Substitutions in a minibinder against hydroxymethylpyrimidine kinase

An arginine on a β-strand of hydroxymethylpyrimidine kinase from Hymenobacter offered a binder several kinds of contact: a charged tip for a salt bridge, an aliphatic stem for nonpolar packing, and a backbone available for hydrogen bonding. Around it lay further strand residues, a loop rich in alanine and glycine, and charged side chains from nearby helices. All structures and binding effects described here were computed, and none was measured.

Target sequence: MRPYVLTIAGFDPSAGAGVLADVKTLEASSVYGLAVCTALTVQTDAVFERVRWVPLADVQDQIRPLLARFEVGFVKEVGLIEGLLLLLELLQWLRAQNPHIQVIWDPVLQATAGYKFHPQPDPQLLQATCQELALIAPNRPEALRLCPAATTEAAAETLAAQCPVLLKGGHAAGALATDVLLAAGQRHAFGAPRLPHGAKHGSGCVLSAAVLARLALGDDLPAACRAGKAYTTRFLASNDTLLGYHSRI

Starting minibinder, 64 residues: MTEEEKKRLREEFFEEIFKQYKELLEEAAWVLEGNPSEEIIQEVAELFAEFAEFVKMRAKEAWG

In the starting model, two binder helices lay across this site. The arginine, target Arg187, met binder Trp30 and Val31 from helix 1 and Glu33 from the connecting loop. Helix 2 ran from salt bridges with target Arg226 toward target Ala175. Each variant was made from the best design so far, called the template, and compared with it.

1. Val31Glu caused a large decrease in predicted affinity and was not kept. In helix 1, the valine had rested against target Arg187 and Ala189, whereas the variant could not be placed reliably on the target. A glutamate near an arginine might seem attractive, but this position probably faced the nonpolar stem, where a carboxylate would lose water without adequate compensation.

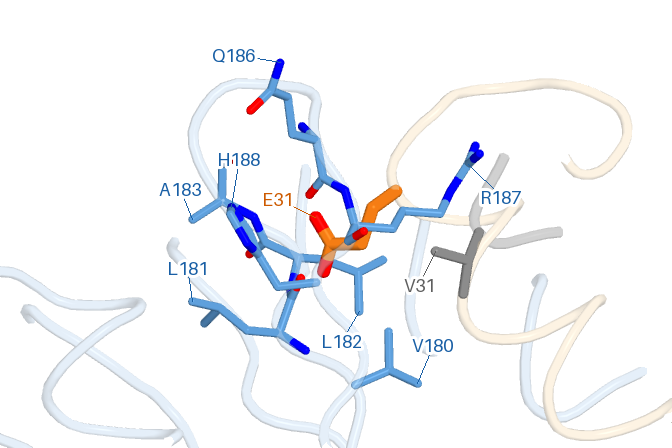
Val31Glu laid onto the template's pose near target Val180, Arg187 and His188, with the old side chain gray, the new one orange and target residues blue. Throughout, dashed lines are the polar contacts of just the one model drawn; the description keeps to bonds found in a majority of the models.

2. Glu27Leu increased predicted affinity, and the variant became the template. The helix 1 glutamate had formed a salt bridge with target Arg140 and touched Thr178; leucine lay against target Thr178 and His171. Elsewhere, binder Glu33 and Asn35 gained backbone hydrogen bonds to target Arg187 and Gln186, respectively, while some other contacts lapsed. Nonpolar packing here may have been worth more than the salt bridge, which must compete with water.

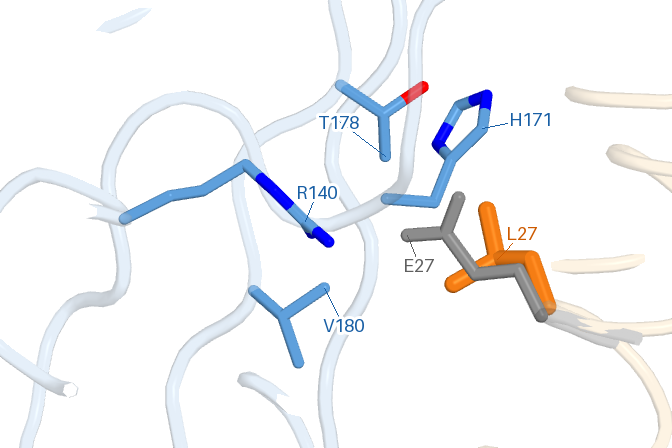
Glu27Leu with target Arg140, His171, Thr178 and Val180.

3. Asn35Val/Leu47His was expected to be a much weaker binder, so the template stayed. In the binder loop, Val35 only grazed target Gln186, to which Asn35 had made a backbone hydrogen bond. In helix 2, Leu47 had touched target Leu176; histidine instead met target Thr178, Ala189 and Gly191, hydrogen bonding to the glycine backbone. The lost loop bond or the burial of a polar ring could have outweighed these gains, but the two effects were not separated.

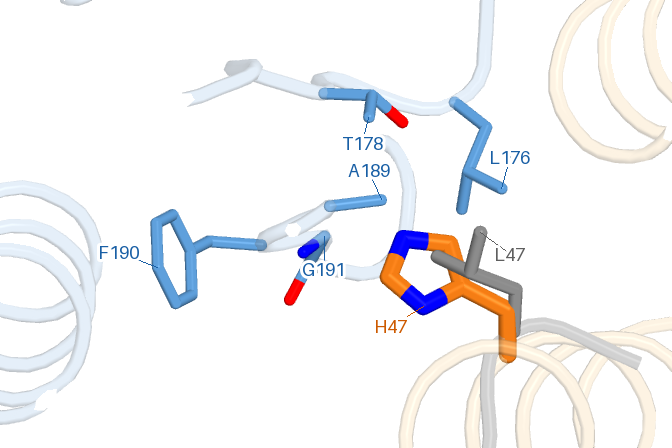
Leu47His with target Leu176, Thr178, Ala189 and Gly191.

4. Leu47Phe was predicted to weaken binding greatly and was set aside. Leucine had contacted target Leu176, but phenylalanine yielded no dependable model of the complex. The space between helix 2 and the target strands was perhaps too tight for a rigid aromatic ring.

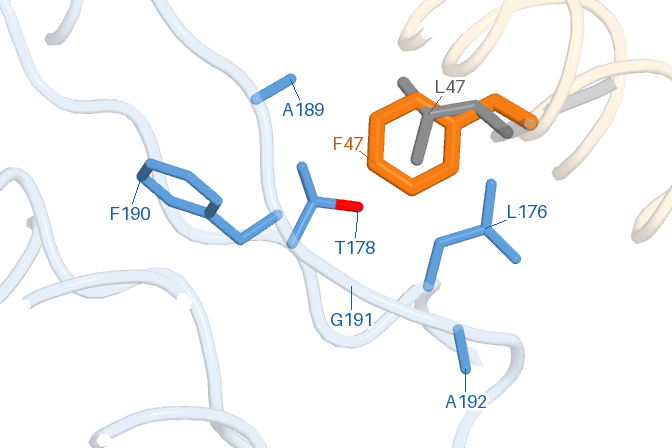
Leu47Phe with target Leu176, Thr178, Ala189 and Phe190.

5. Glu23Ser left predicted affinity about the same, and the template was retained. The helix 1 glutamate had leaned on target His171, while the shorter serine made no lasting contact. That contact with the target loop apparently contributed little.

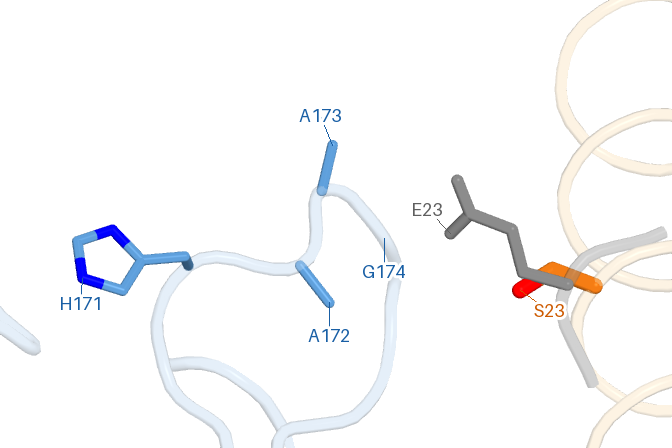
Glu23Ser beside target His171, Ala172, Ala173 and Gly174.

6. Glu50Asp had no appreciable effect on predicted binding and was not adopted. Both side chains reached target Leu176 from helix 2. Shortening the chain preserved the charge and the contact, which plausibly explained the similar result.

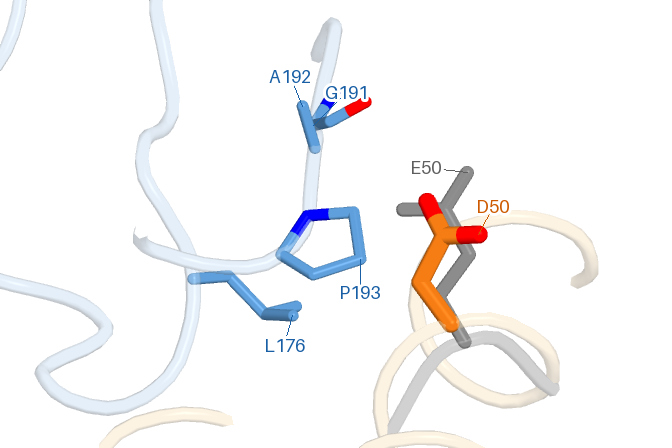
Glu50Asp with target Leu176, Gly191, Ala192 and Pro193.

7. Phe18Pro/Phe54Tyr was expected to be a stronger binder, and both substitutions were carried forward. Position 18 in helix 1 made no persistent target contact before or after. Tyr54 in helix 2 lay against target Ala175, as phenylalanine had, and binder Gln20 lost its hydrogen bond to that alanine's backbone. These contacts did not explain the gain, and neither substitution could be credited alone. Proline usually disturbs a helix, so the result offered no general rule.

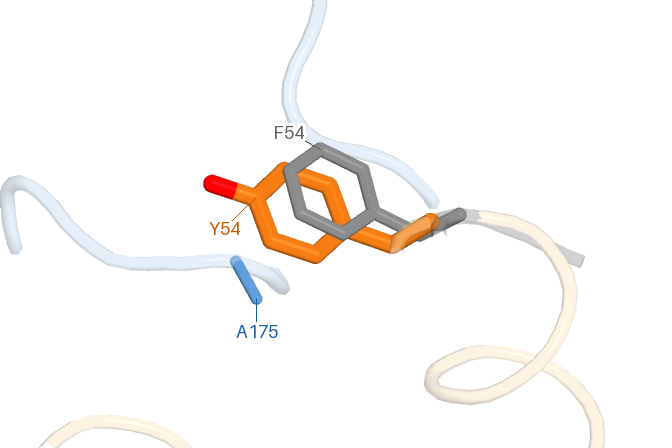
Phe54Tyr beside target Ala175.

8. Glu50Leu was predicted to strengthen binding and entered the template. Glutamate had touched only target Leu176, whereas leucine also covered Gly191, Ala192 and Pro193. Binder Glu43 regained a hydrogen bond to the backbone of target Ala189, although binder Glu33 lost its backbone bond to target Arg187. Since exchanging one acid for another had changed little, the likely benefit lay in matching a nonpolar patch with a nonpolar side chain.

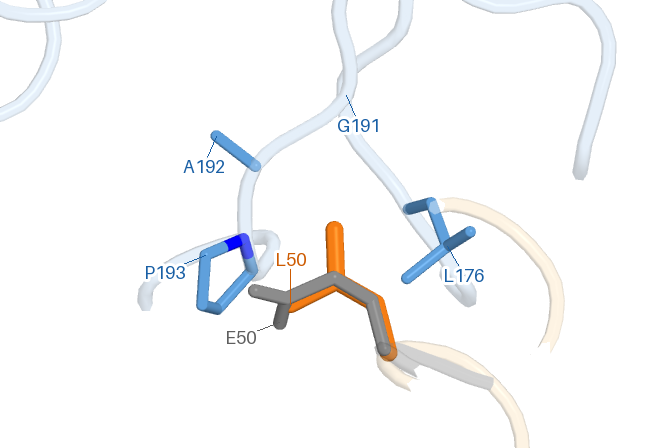
Glu50Leu with target Leu176, Gly191, Ala192 and Pro193.

9. With Pro36Asn, predicted affinity decreased sharply, and proline was retained. This loop residue had only brushed target Gln186, yet the variant had no well-defined placement on the target. Proline restricts the backbone, so its role may have been to shape the turn between the binder's helices.

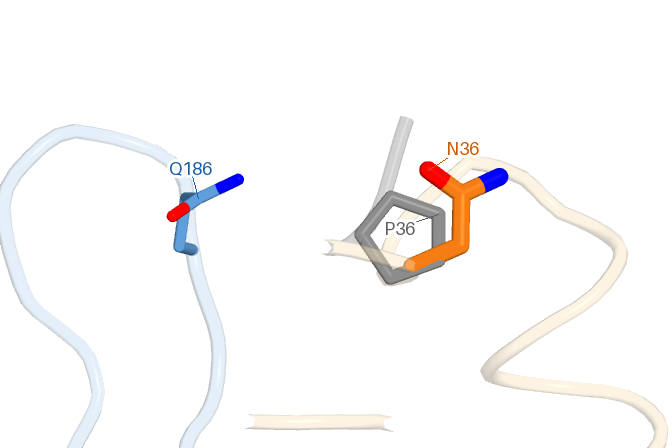
Pro36Asn laid onto the template's pose near target Gln186.

10. Gln20Lys was expected to bind about as well as the template and was not kept. The contact made by this helix 1 position shifted from target Ala175 to Gly174. Elsewhere, binder Leu47 gained contact with target Leu176, and binder Glu43 lost its bond to target Ala189. Either long polar side chain seemed acceptable beside the target loop.

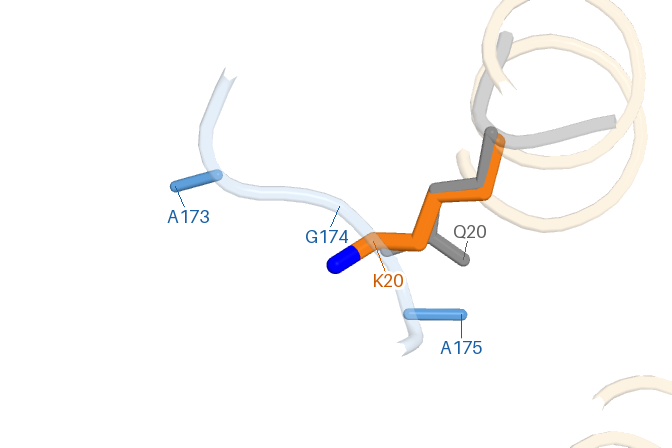
Gln20Lys with target Ala173, Gly174 and Ala175.

11. Gln42Glu made little difference to predicted affinity, leaving the template in place. Neither residue at this helix 2 position engaged the target consistently, so the added charge probably faced solvent. Small shifts in packing at binder Leu47 and Leu50 had no evident net effect.

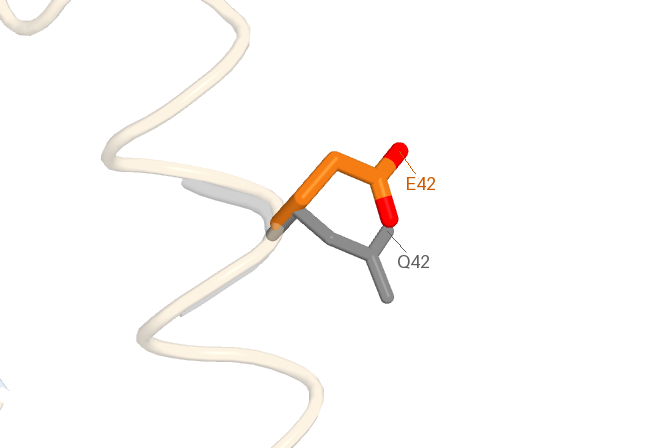
Gln42Glu, with no target residue near enough to be drawn.

12. Val31Glu, now made in the updated template, was again predicted to weaken binding severely and was rejected. Valine had contacted target Arg187 and Ala189 here too, and glutamate again gave no reliable arrangement of the complex. The intervening gains evidently could not offset a charge at this position.

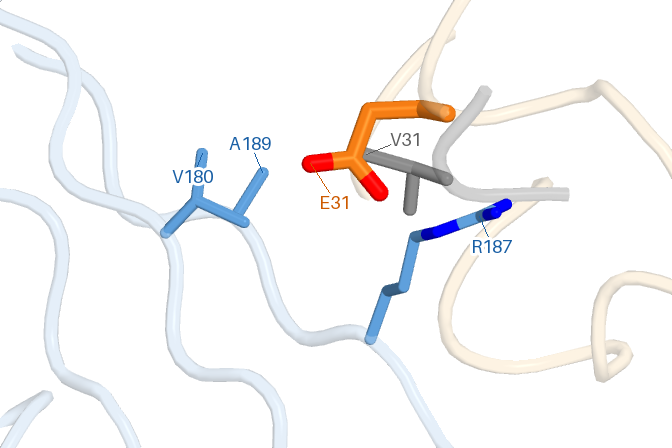
Val31Glu with target Val180, Arg187 and Ala189.

13. Leu47Pro greatly decreased predicted affinity and was discarded. In this template, leucine made only glancing contact with target Leu176, Thr178, Ala189 and Gly191; proline kept just the light touch on Leu176. One helical turn away, binder Glu43 lost its packing against target His188 and its hydrogen bond to the Ala189 backbone. Proline lacks an amide hydrogen and may have distorted this stretch of helix 2.

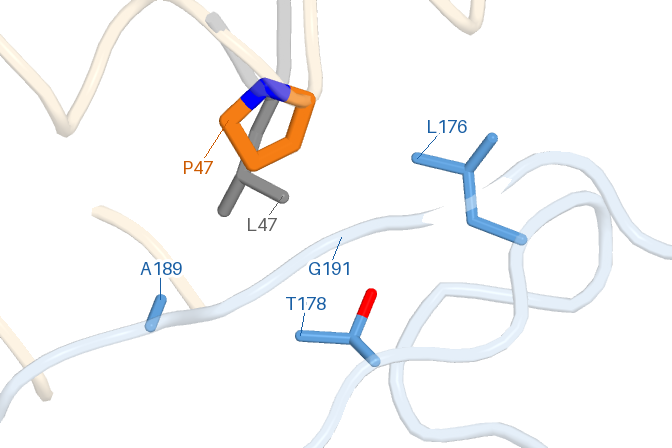
Leu47Pro with target Leu176, Thr178, Ala189 and Gly191.

14. Pro36Glu was expected to be a weaker binder, and the template stood. Proline's faint contact with target Gln186 disappeared, as did the backbone hydrogen bond from neighboring binder Asn35 to that residue. The penalty was smaller than with asparagine, but it likewise suggested that proline held the loop in a useful shape.

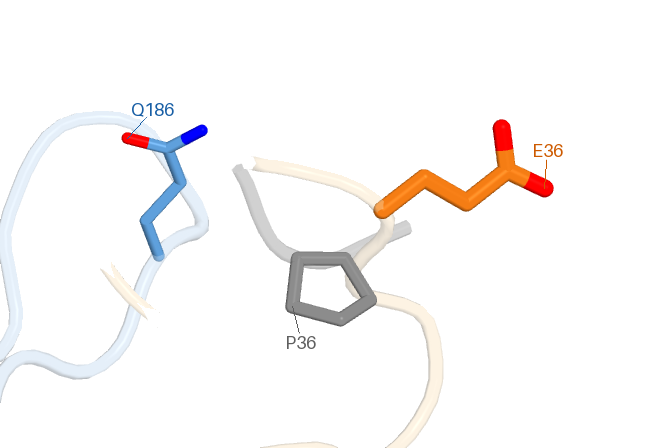
Pro36Glu near target Gln186.

15. Ile40Ser left predicted binding essentially unchanged and was not carried forward. Early in helix 2, isoleucine had lain along target Gln186, Arg187 and His188; serine instead hydrogen bonded to the Arg187 backbone. Binder Ser37 added a backbone hydrogen bond to target Gln186, and binder Glu39 settled against target His188. These new interactions may have compensated for the lost nonpolar surface.

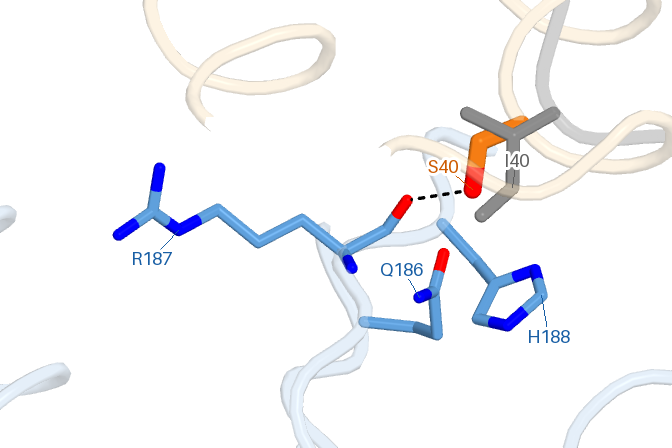
Ile40Ser with target Gln186, Arg187 and His188.

16. For Pro36Gln/Ile40Tyr, predicted affinity decreased steeply, and neither substitution was kept. Proline had skimmed target Gln186 and isoleucine had covered Gln186 through His188, but the variant could not be positioned with confidence. Loss of the loop proline might have sufficed, given the earlier variants, so any crowding by tyrosine remained uncertain.

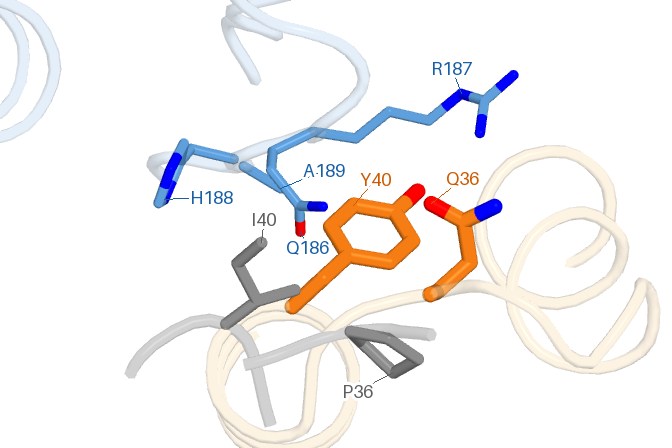
Pro36Gln/Ile40Tyr with target Gln186, Arg187, His188 and Ala189.

17. Leu47Tyr/Phe51Gln was predicted to weaken binding greatly, so the template was unchanged. In helix 2, Leu47 had sat lightly on the target strands and Phe51 had contacted target Ala175; the variant gave no trustworthy bound structure. Tyrosine may have been too bulky, as inferred for phenylalanine at position 47, although making position 51 polar could also have contributed.

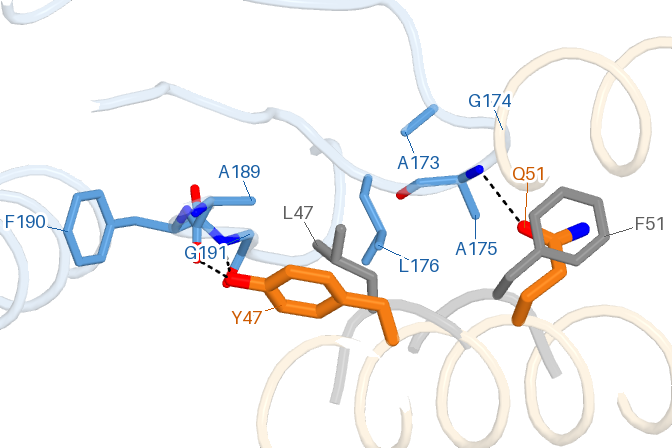
Leu47Tyr/Phe51Gln with target Ala175, Leu176, Ala189 and Gly191.

18. Ser37Lys was expected to bind much like the template and was not adopted. In the binder loop, serine had scarcely reached target Gln186, whereas lysine lay against it and formed a backbone hydrogen bond. Binder Glu39 also gained contact with target His188. The added contacts brought no clear benefit, perhaps because they remained exposed to water.

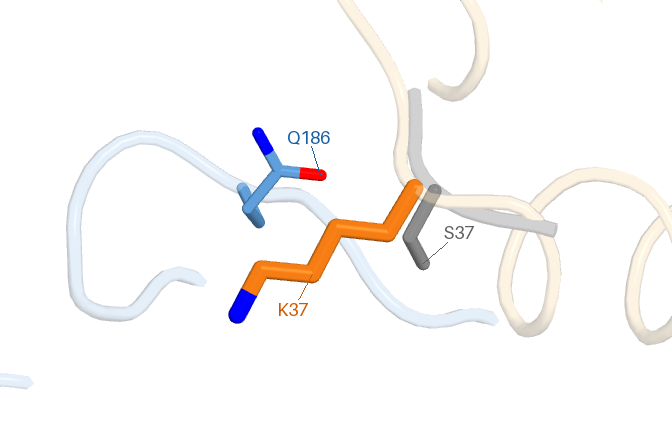
Ser37Lys beside target Gln186.

The best design overall was variant 8, which carried Phe18Pro/Glu27Leu/Glu50Leu/Phe54Tyr. It was expected to be a much stronger binder than the starting design, and its interface was modelled with confidence.

Final sequence: MTEEEKKRLREEFFEEIPKQYKELLELAAWVLEGNPSEEIIQEVAELFALFAEYVKMRAKEAWG

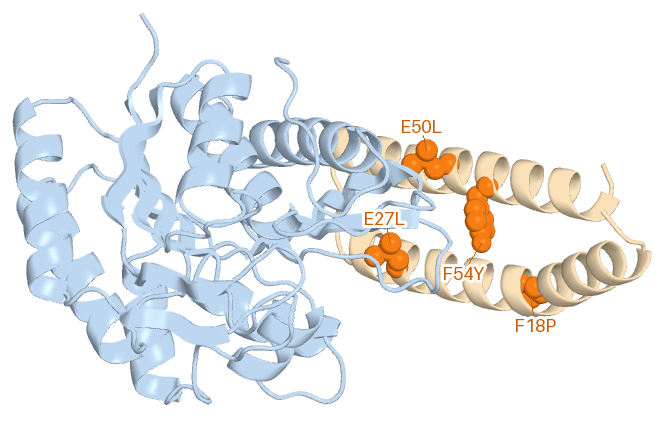
The whole final complex, with the target pale blue, the binder pale orange and the side chains that differ from the start as orange spheres.

Taken together, the predictions favored aliphatic side chains over the target strands: binder Leu27 against target Thr178, Val31 against Arg187 and Ala189, and Leu50 on the patch formed by Leu176, Gly191, Ala192 and Pro193. Glutamate fared worse at each of these positions. The aromatic rings of binder Phe51 and Tyr54 covered target Ala175, although the tyrosine was favored only as part of a pair with Pro18.

Other parts of the modelled interface were never varied, so their individual worth remained untested. Binder Trp30 lay across target Glu153, Val180, Leu182 and Arg187 and hydrogen bonded to Glu157. Binder Glu33 paired with target Arg187, and binder Glu39 and Glu43 with target Arg226, while Glu43 also hydrogen bonded to target His188 and the Ala189 backbone.

The predictions also favored keeping binder Pro36 and Leu47 despite their light contacts, and they argued against a more flexible residue at position 36 or an aromatic ring or proline at 47. Binder positions 20, 23, 37, 40 and 42 each tolerated a polar substitution without predicted gain.